The target is a tail terminator protein from Streptomyces. The site of interest is a stretch of beta strands and adjoining loops, where nonpolar side chains lie among charged ones.

Target sequence: MWPDIELAVMKGMRTHLAGVRVTDEVPPKVETLVPVVVVQVAGGADSHTSDTATIDVEAFAADRAAMWQLAERARQAVHALAASVAGEVVIDTVDTLQRPVPIPYGNPAVRRAIATYTLTTRASTRA

The binder is an 86-residue minibinder that rests two helices against this site.

Starting sequence: GEEELDERKERWAGQVYERATAAIPRMRRRAYEEGDEEPLARVRRLRVKFVRWFQRLVDALQGGDLEPMRLTPEESARRALALLQQ

A model of the two together, with the target as the first chain:
Amino acid sequence: MWPDIELAVMKGMRTHLAGVRVTDEVPPKVETLVPVVVVQVAGGADSHTSDTATIDVEAFAADRAAMWQLAERARQAVHALAASVAGEVVIDTVDTLQRPVPIPYGNPAVRRAIATYTLTTRASTRA
Amino acid sequence: GEEELDERKERWAGQVYERATAAIPRMRRRAYEEGDEEPLARVRRLRVKFVRWFQRLVDALQGGDLEPMRLTPEESARRALALLQQ
Repeated sequence: MWPDIELAVMKGMRTHLAGVRVTDEVPPKVETLVPVVVVQVAGGADSHTSDTATIDVEAFAADRAAMWQLAERARQAVHALAASVAGEVVIDTVDTLQRPVPIPYGNPAVRRAIATYTLTTRASTRA
Repeated sequence: GEEELDERKERWAGQVYERATAAIPRMRRRAYEEGDEEPLARVRRLRVKFVRWFQRLVDALQGGDLEPMRLTPEESARRALALLQQ
């Protein structure tokens, strides 16, 4: 039903986040893998007129300063996807719905910030 | 100190966020399994409303308004979701 918007976003973000692991779920032992960015698409309306997706982007880092830097790099990476084609998805717009906010993770060895973005997308079915 | 207060705000807000967002995926999964687009649209709208509300909560805390922290994170999350579903 959904085109692979999550995969498309992950691939696009990887091209802008050199040296950062980009995943679709928090990996085991994330504290040993930081910097890590986790991308999760919270479903969207699949209707005649709406191709809007809401994505959560979590930035994991070893300390608070690194966390803020990674969160901003991730925000820039998501916004760089506007007006682009990622695989079979055209991403028209990107808006920040929620700026990065520190949200403690259960493991104190890692710091996490979570942000939320809204993307307008369509399938890339035209040559 | 200031560091202790910032950590308390973050922990409290993080617990509000986690409590509230744990409920939303279950609601979305159930709506998806039923195949009904209107329930999915409602869950999506609720998530957007929650995220906007949460941003305002964080802004208030960062601005020094600690009134919201009079509630437990659980009570805050529950009240927010109930209000936002109306």

All structures and binding effects here are computed rather than measured, so read them as predictions. Each candidate is built on the running best and compared with it, and its mutations carry forward only if it ranks higher.

Does D6→R confer improved recognition of the target?

Prediction: Yes, modelled recognition improves greatly, and this candidate becomes the running best. In the binder's first helix, D6 has no stable contact, while arginine lies against target R64. It also sits near target R111, and neighbouring positive charges would normally repel. The benefit may be indirect: the binder shifts, its E7 forms a salt bridge with target R111, and its F54 reaches target V101.

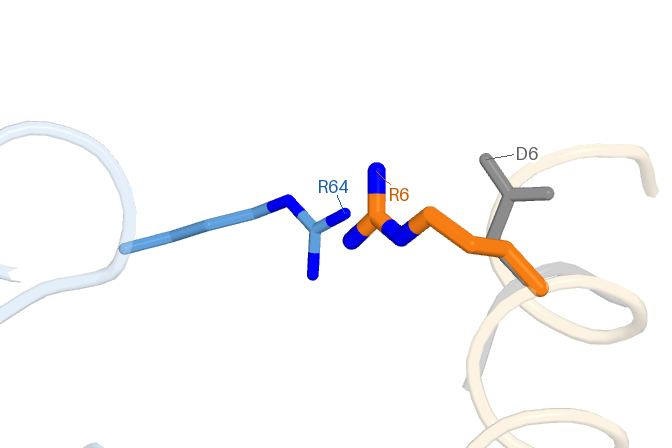
D6→R beside target R64, with the old side chain in gray, the new one in orange and target residues in blue. Throughout, dashed lines are the polar contacts of just the one model drawn; the discussion ignores those that don't recur across predictions.

Does the variant with R11→F, G14→I and R47→H enhance binding?

Prediction: No, it sharply reduces computed binding. Binder R11 and G14 only graze the target loop around P104, while R47, on the second helix, touches target A42 and pairs with D56. The variant has no reliable bound arrangement. Added bulk near the loop or loss of the salt bridge could each be responsible.

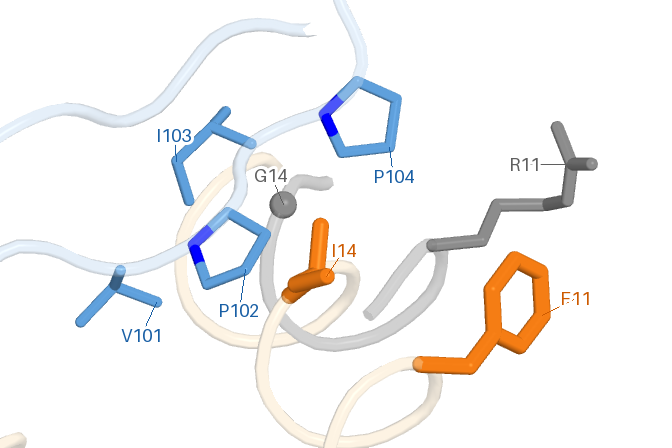
G14→I and R11→F with target V101, P102, I103 and P104.

In which direction does D59→F push binding?

Prediction: Steeply downward in the model. Binder D59, on the second helix, forms a salt bridge with target R99. Phenylalanine cannot supply that negative charge, and the binder no longer docks convincingly, which suggests that the pairing helps anchor it.

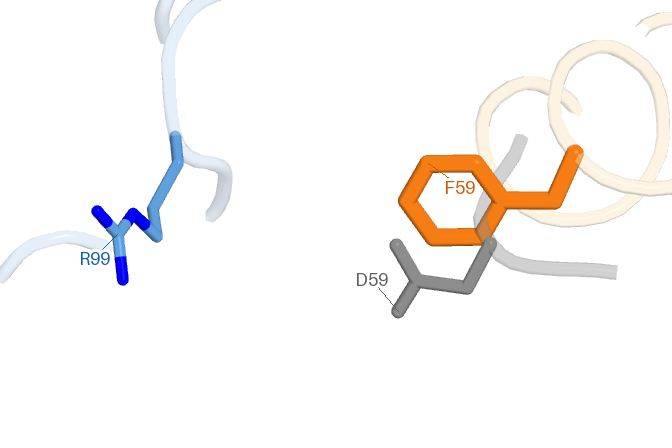
D59→F with target R99.

True or false: combining Y17→N, V51→L and Q55→I would outperform the running best?

Prediction: False, it is expected to fall far short. Binder Y17 rests on target I103 and I114, V51 meets target L97 and Q98, and Q55 hydrogen bonds to the backbone of target R99. No dependable complex emerges for the variant. It gives up both an aromatic ring and the amide at position 55, but the blame cannot be divided among the mutations.

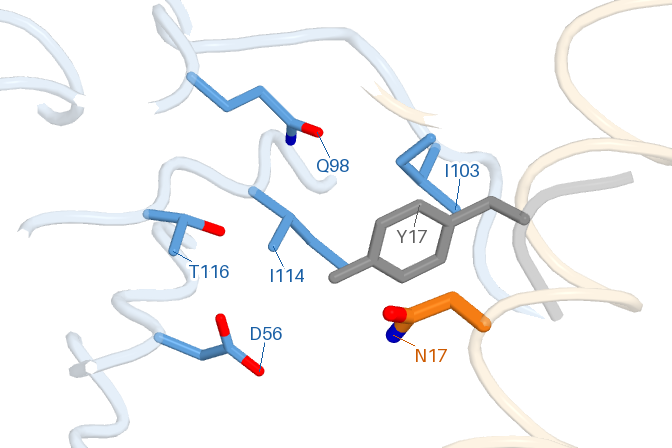
Y17→N, overlaid on the earlier design's pose, with target D56, Q98, I103, I114 and T116.

Are E18→P, F54→Y and V58→F together predicted to strengthen or weaken binding?

Prediction: They are predicted to weaken it. Proline removes the salt bridge from binder E18 to target R112, and binder E7 loses its bridge to target R111. The new Y54 keeps target V101 and I103, while F58 adds target P102 to its V101 contact. The lost bridges or proline's tendency to disrupt helices may contribute, though neither is isolated.

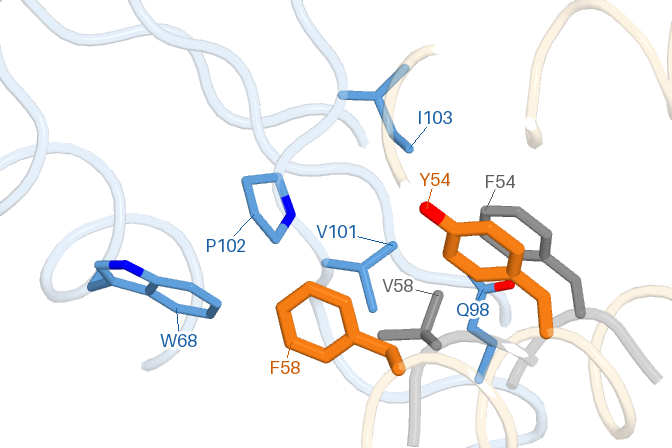
F54→Y and V58→F with target W68, Q98, V101, P102 and I103.

Does E18→D confer improved recognition of the target?

Prediction: No, predicted recognition worsens severely. Binder E18 reaches from the first helix to target R112, but with aspartate the binder cannot be placed with confidence. Keeping the charge is evidently not enough. One possibility is that the shorter side chain holds its charge awkwardly near nonpolar target I103.

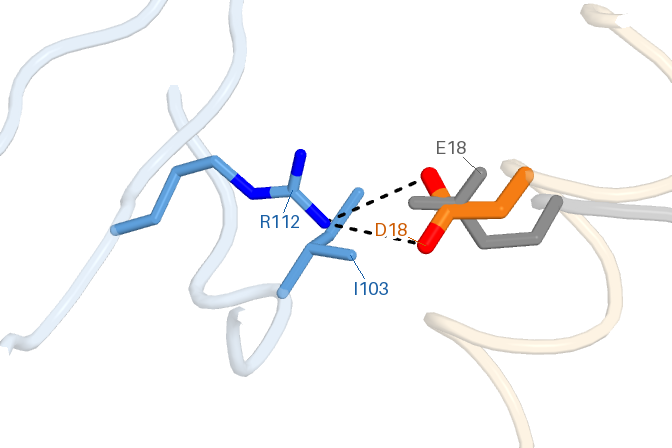
E18→D with target I103 and R112.

Does the variant with E18→D, R47→H and Q55→H enhance binding?

Prediction: No, computed binding drops steeply, leaving no trustworthy arrangement to inspect. The original residues form salt bridges with target R112 and D56 and a hydrogen bond with the backbone of target R99. Since E18→D is very damaging alone, this candidate says little about either histidine.

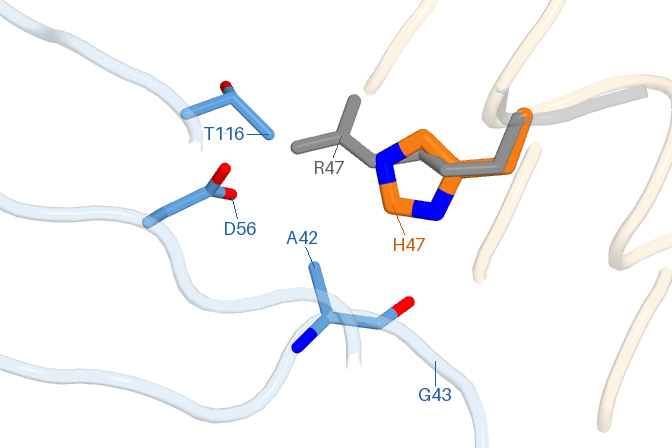
R47→H, overlaid on the earlier design's pose, with target A42, G43, D56 and T116.

In which direction does V51→A push binding?

Prediction: Upward in the model, so A51 joins R6 in the running best. On the binder's second helix, valine touches target L97 and Q98, whereas alanine touches only L97. Binder R6 also ceases to sit close to the like charge of target R111. Valine branches right beside the backbone, and removing that branch may suit both the helix and its fit against the target strand.

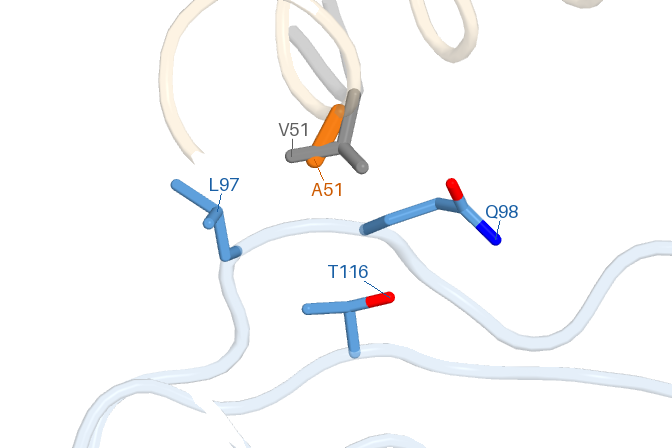
V51→A with target L97, Q98 and T116.

True or false: combining P25→K, P39→A and R44→H would outperform the running best?

Prediction: True, it is expected to bind better, and all three mutations carry forward. On the second helix, binder R44 touches only target G44. Histidine settles against target G43, G44, T52 and A53 and hydrogen bonds to T54. That closer fit is a plausible cause. Binder positions 25 and 39 make no lasting contact before or after, but replacing their prolines could steady the helices, so histidine cannot take sole credit.

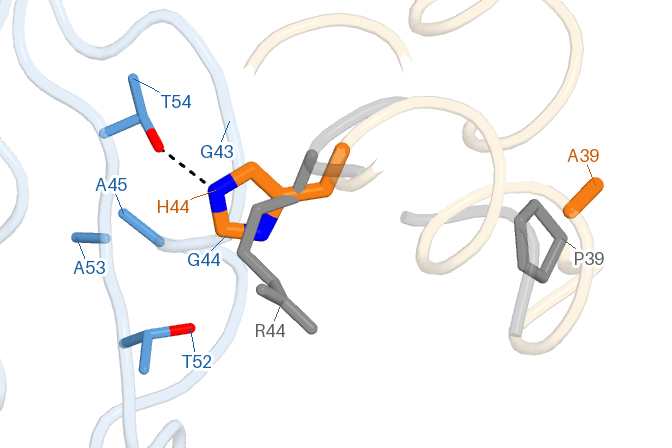
R44→H and P39→A with target G43, G44, A45, T52, A53 and T54.

Is Y17→W predicted to strengthen or weaken binding?

Prediction: Neither; predicted binding stays about the same, and tyrosine remains. Tryptophan preserves the first helix's packing against target I103 and I114, adding contact with target D56 and a hydrogen bond to Q98. The contacts do not explain why these additions bring no gain.

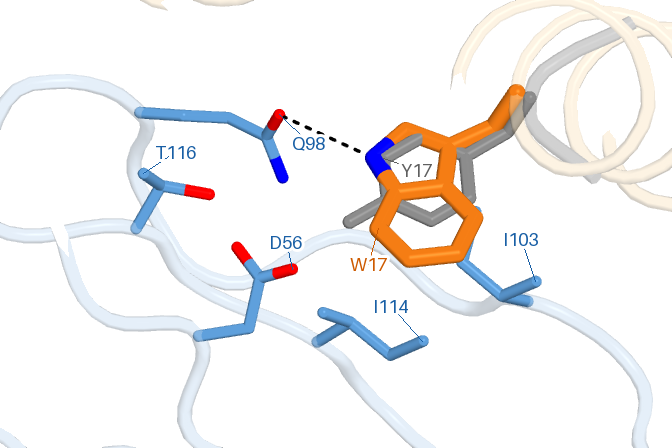
Y17→W with target D56, Q98, I103, I114 and T116.

Do R11→E, R19→L and L71→E together confer improved recognition?

Prediction: No; modelled recognition is essentially unaffected, and the running best stands. Binder position 11 skims target P104 with either charge. Positions 19, in the first helix, and 71, in a loop, have no persistent target contact in either form, which probably explains the tolerance.

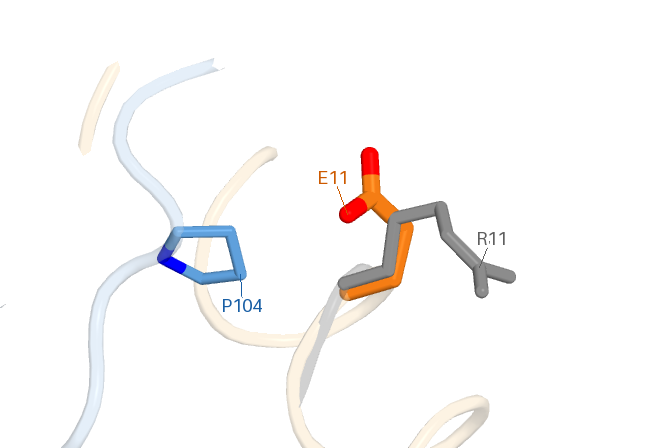
R11→E with target P104.

Does the variant with H44→N, R45→E and F54→Y enhance binding?

Prediction: No, computed binding is about level, so none is kept. Binder N44 gives up histidine's contacts with target T52, A53 and T54, but hydrogen bonds to target D46 and the G44 backbone. Binder position 45 stays out of contact. Y54 retains target V101 and I103 while losing Q98, and binder A51 picks up target T116. The gains and losses may cancel.

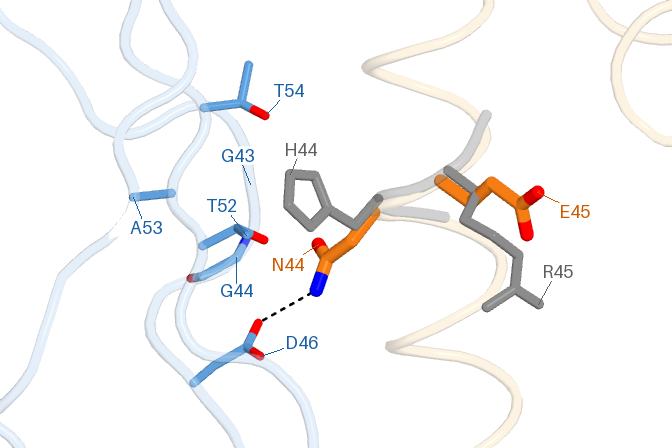
H44→N and R45→E with target G43, G44, D46, T52, A53 and T54.

In which direction does G14→W push binding?

Prediction: Far downward in the model. Binder G14, in the first helix, only brushes target I103 and P104. Tryptophan presses against both and hydrogen bonds to the P104 backbone, so the contacts alone would suggest a gain. Perhaps the large ring interferes with a close approach that glycine allows.

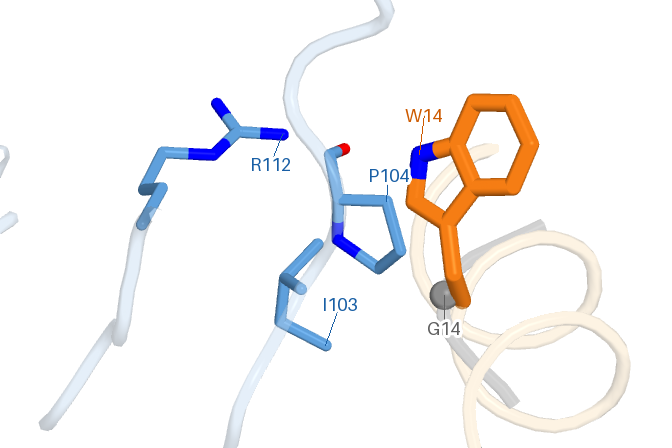
G14→W with target I103, P104 and R112.

True or false: combining R28→L, L40→Y and V58→L would outperform the running best?

Prediction: False, it is expected to underperform. Binder R28 lies against target A42 and G43, which leucine hardly reaches. Binder position 40 trades a faint contact with target D46 for faint ones with G43, G44 and A45, while L58 keeps target V101. Elsewhere, binder H44, R47 and F54 lose their packing with target A53, A42 and V101, respectively, suggesting a looser fit along the second helix.

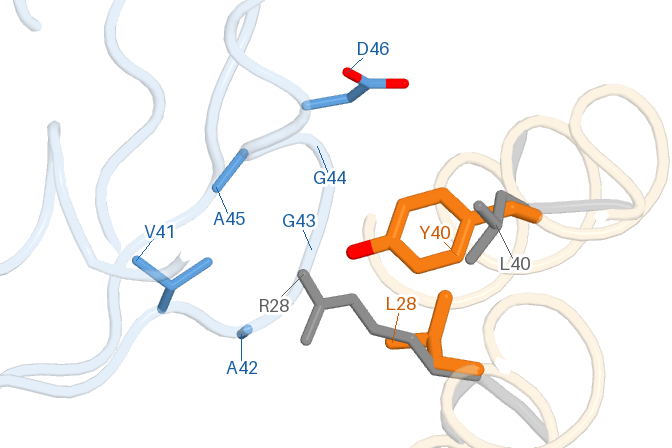
R28→L and L40→Y with the target segment from V41 to D46.

Is Y17→F predicted to strengthen or weaken binding?

Prediction: Neither; predicted binding hardly moves, and Y17 is retained. Phenylalanine covers target I103 and I114 just as tyrosine does. Together with the tryptophan result, this suggests that an aromatic face suits these isoleucines and that the hydroxyl is dispensable.

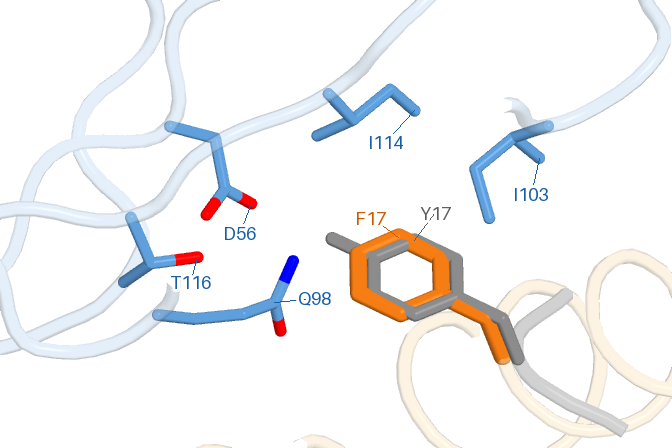
Y17→F with target D56, Q98, I103, I114 and T116.

Does A51→N confer improved recognition of the target?

Prediction: No; computed recognition is much the same, so alanine stays. Asparagine keeps the contact with target L97, touches T116 and hydrogen bonds to both Q98 and T116. Meanwhile, binder R47 loses its own hydrogen bond to target T116. That trade, plus the cost of taking an amide out of water, may offset the new bonds.

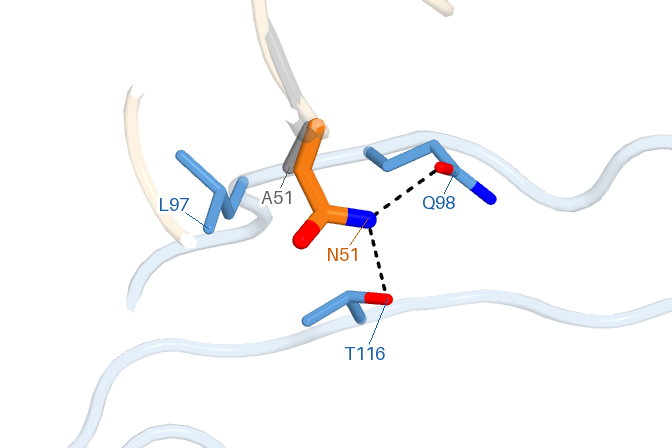
A51→N with target L97, Q98 and T116.

Does the variant with R6→Y, H44→D and Q55→Y enhance binding?

Prediction: No, it greatly reduces modelled binding. Binder Y6 stays against target R64 and adds a hydrogen bond. D44 keeps target G43 and G44, bonding to the G44 backbone, but loses T52, A53 and T54. Y55 lies against target Q98, R99 and V101 without glutamine's backbone hydrogen bond, and binder D59 loses its salt bridge to R99. Disruption around R99 would fit the D59→F result, though any of these mutations could contribute.

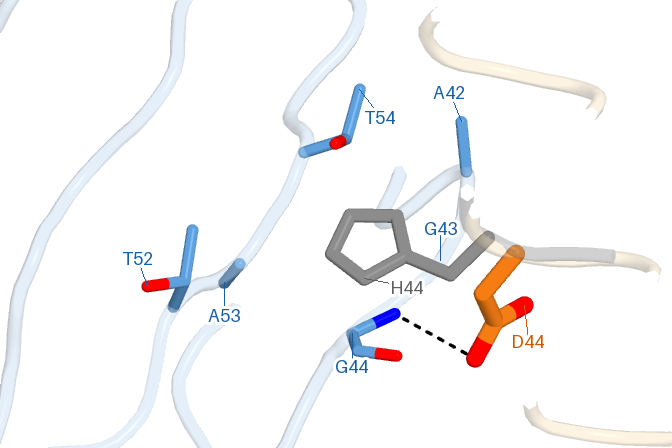
H44→D with target A42, G43, G44, T52, A53 and T54.

In which direction does E18→I push binding?

Prediction: Nowhere; expected binding stays about level, and glutamate remains. In the running best, binder E18 touches target I103 and pairs with R112. Isoleucine keeps only the I103 contact, so the salt bridge appears replaceable. Given aspartate's poor showing in an earlier design, nonpolar surface that reaches I103 may matter more than charge.

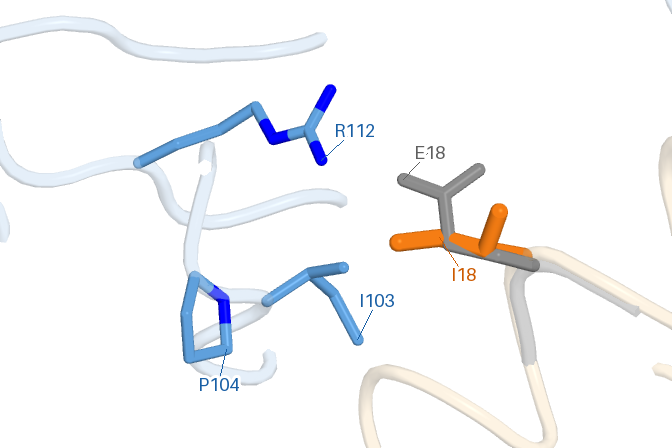
E18→I with target I103, P104 and R112.

The best design overall carries D6→R, P25→K, P39→A, R44→H and V51→A. It is predicted to bind far better than the start, with a confidently modelled interface.

Final sequence: GEEELRERKERWAGQVYERATAAIKRMRRRAYEEGDEEALARVHRLRVKFARWFQRLVDALQGGDLEPMRLTPEESARRALALLQQ

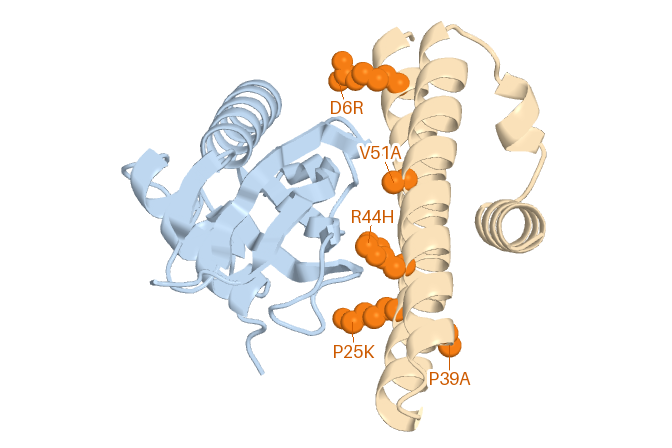
The whole final complex, with the target in pale blue, the binder in pale orange and side chains that differ from the start as orange spheres.

So what does this target want? On the binder's first helix, the predictions favor arginine over aspartate at position 6, beside target R64, which also pairs with binder E10. They favor an aromatic ring at 17 over target I103 and I114, and glutamate or isoleucine at 18 against I103.

On the second helix, the favored design has histidine at 44 against the target's G43, G44 and T52 to T54, although asparagine is tolerated alongside other mutations. Binder R47 pairs with target D56, and alanine or asparagine at 51 meets target L97. Nonpolar binder F54 and V58 cover target V101, while binder Q55 and D59 hold target R99 by its backbone and its charge.

The predictions argue against tryptophan at binder position 14, aspartate at 18 and phenylalanine in place of D59, and they prefer alanine to valine at 51. They also caution against adding contacts for their own sake, since larger side chains often touch more of this target without improving computed binding.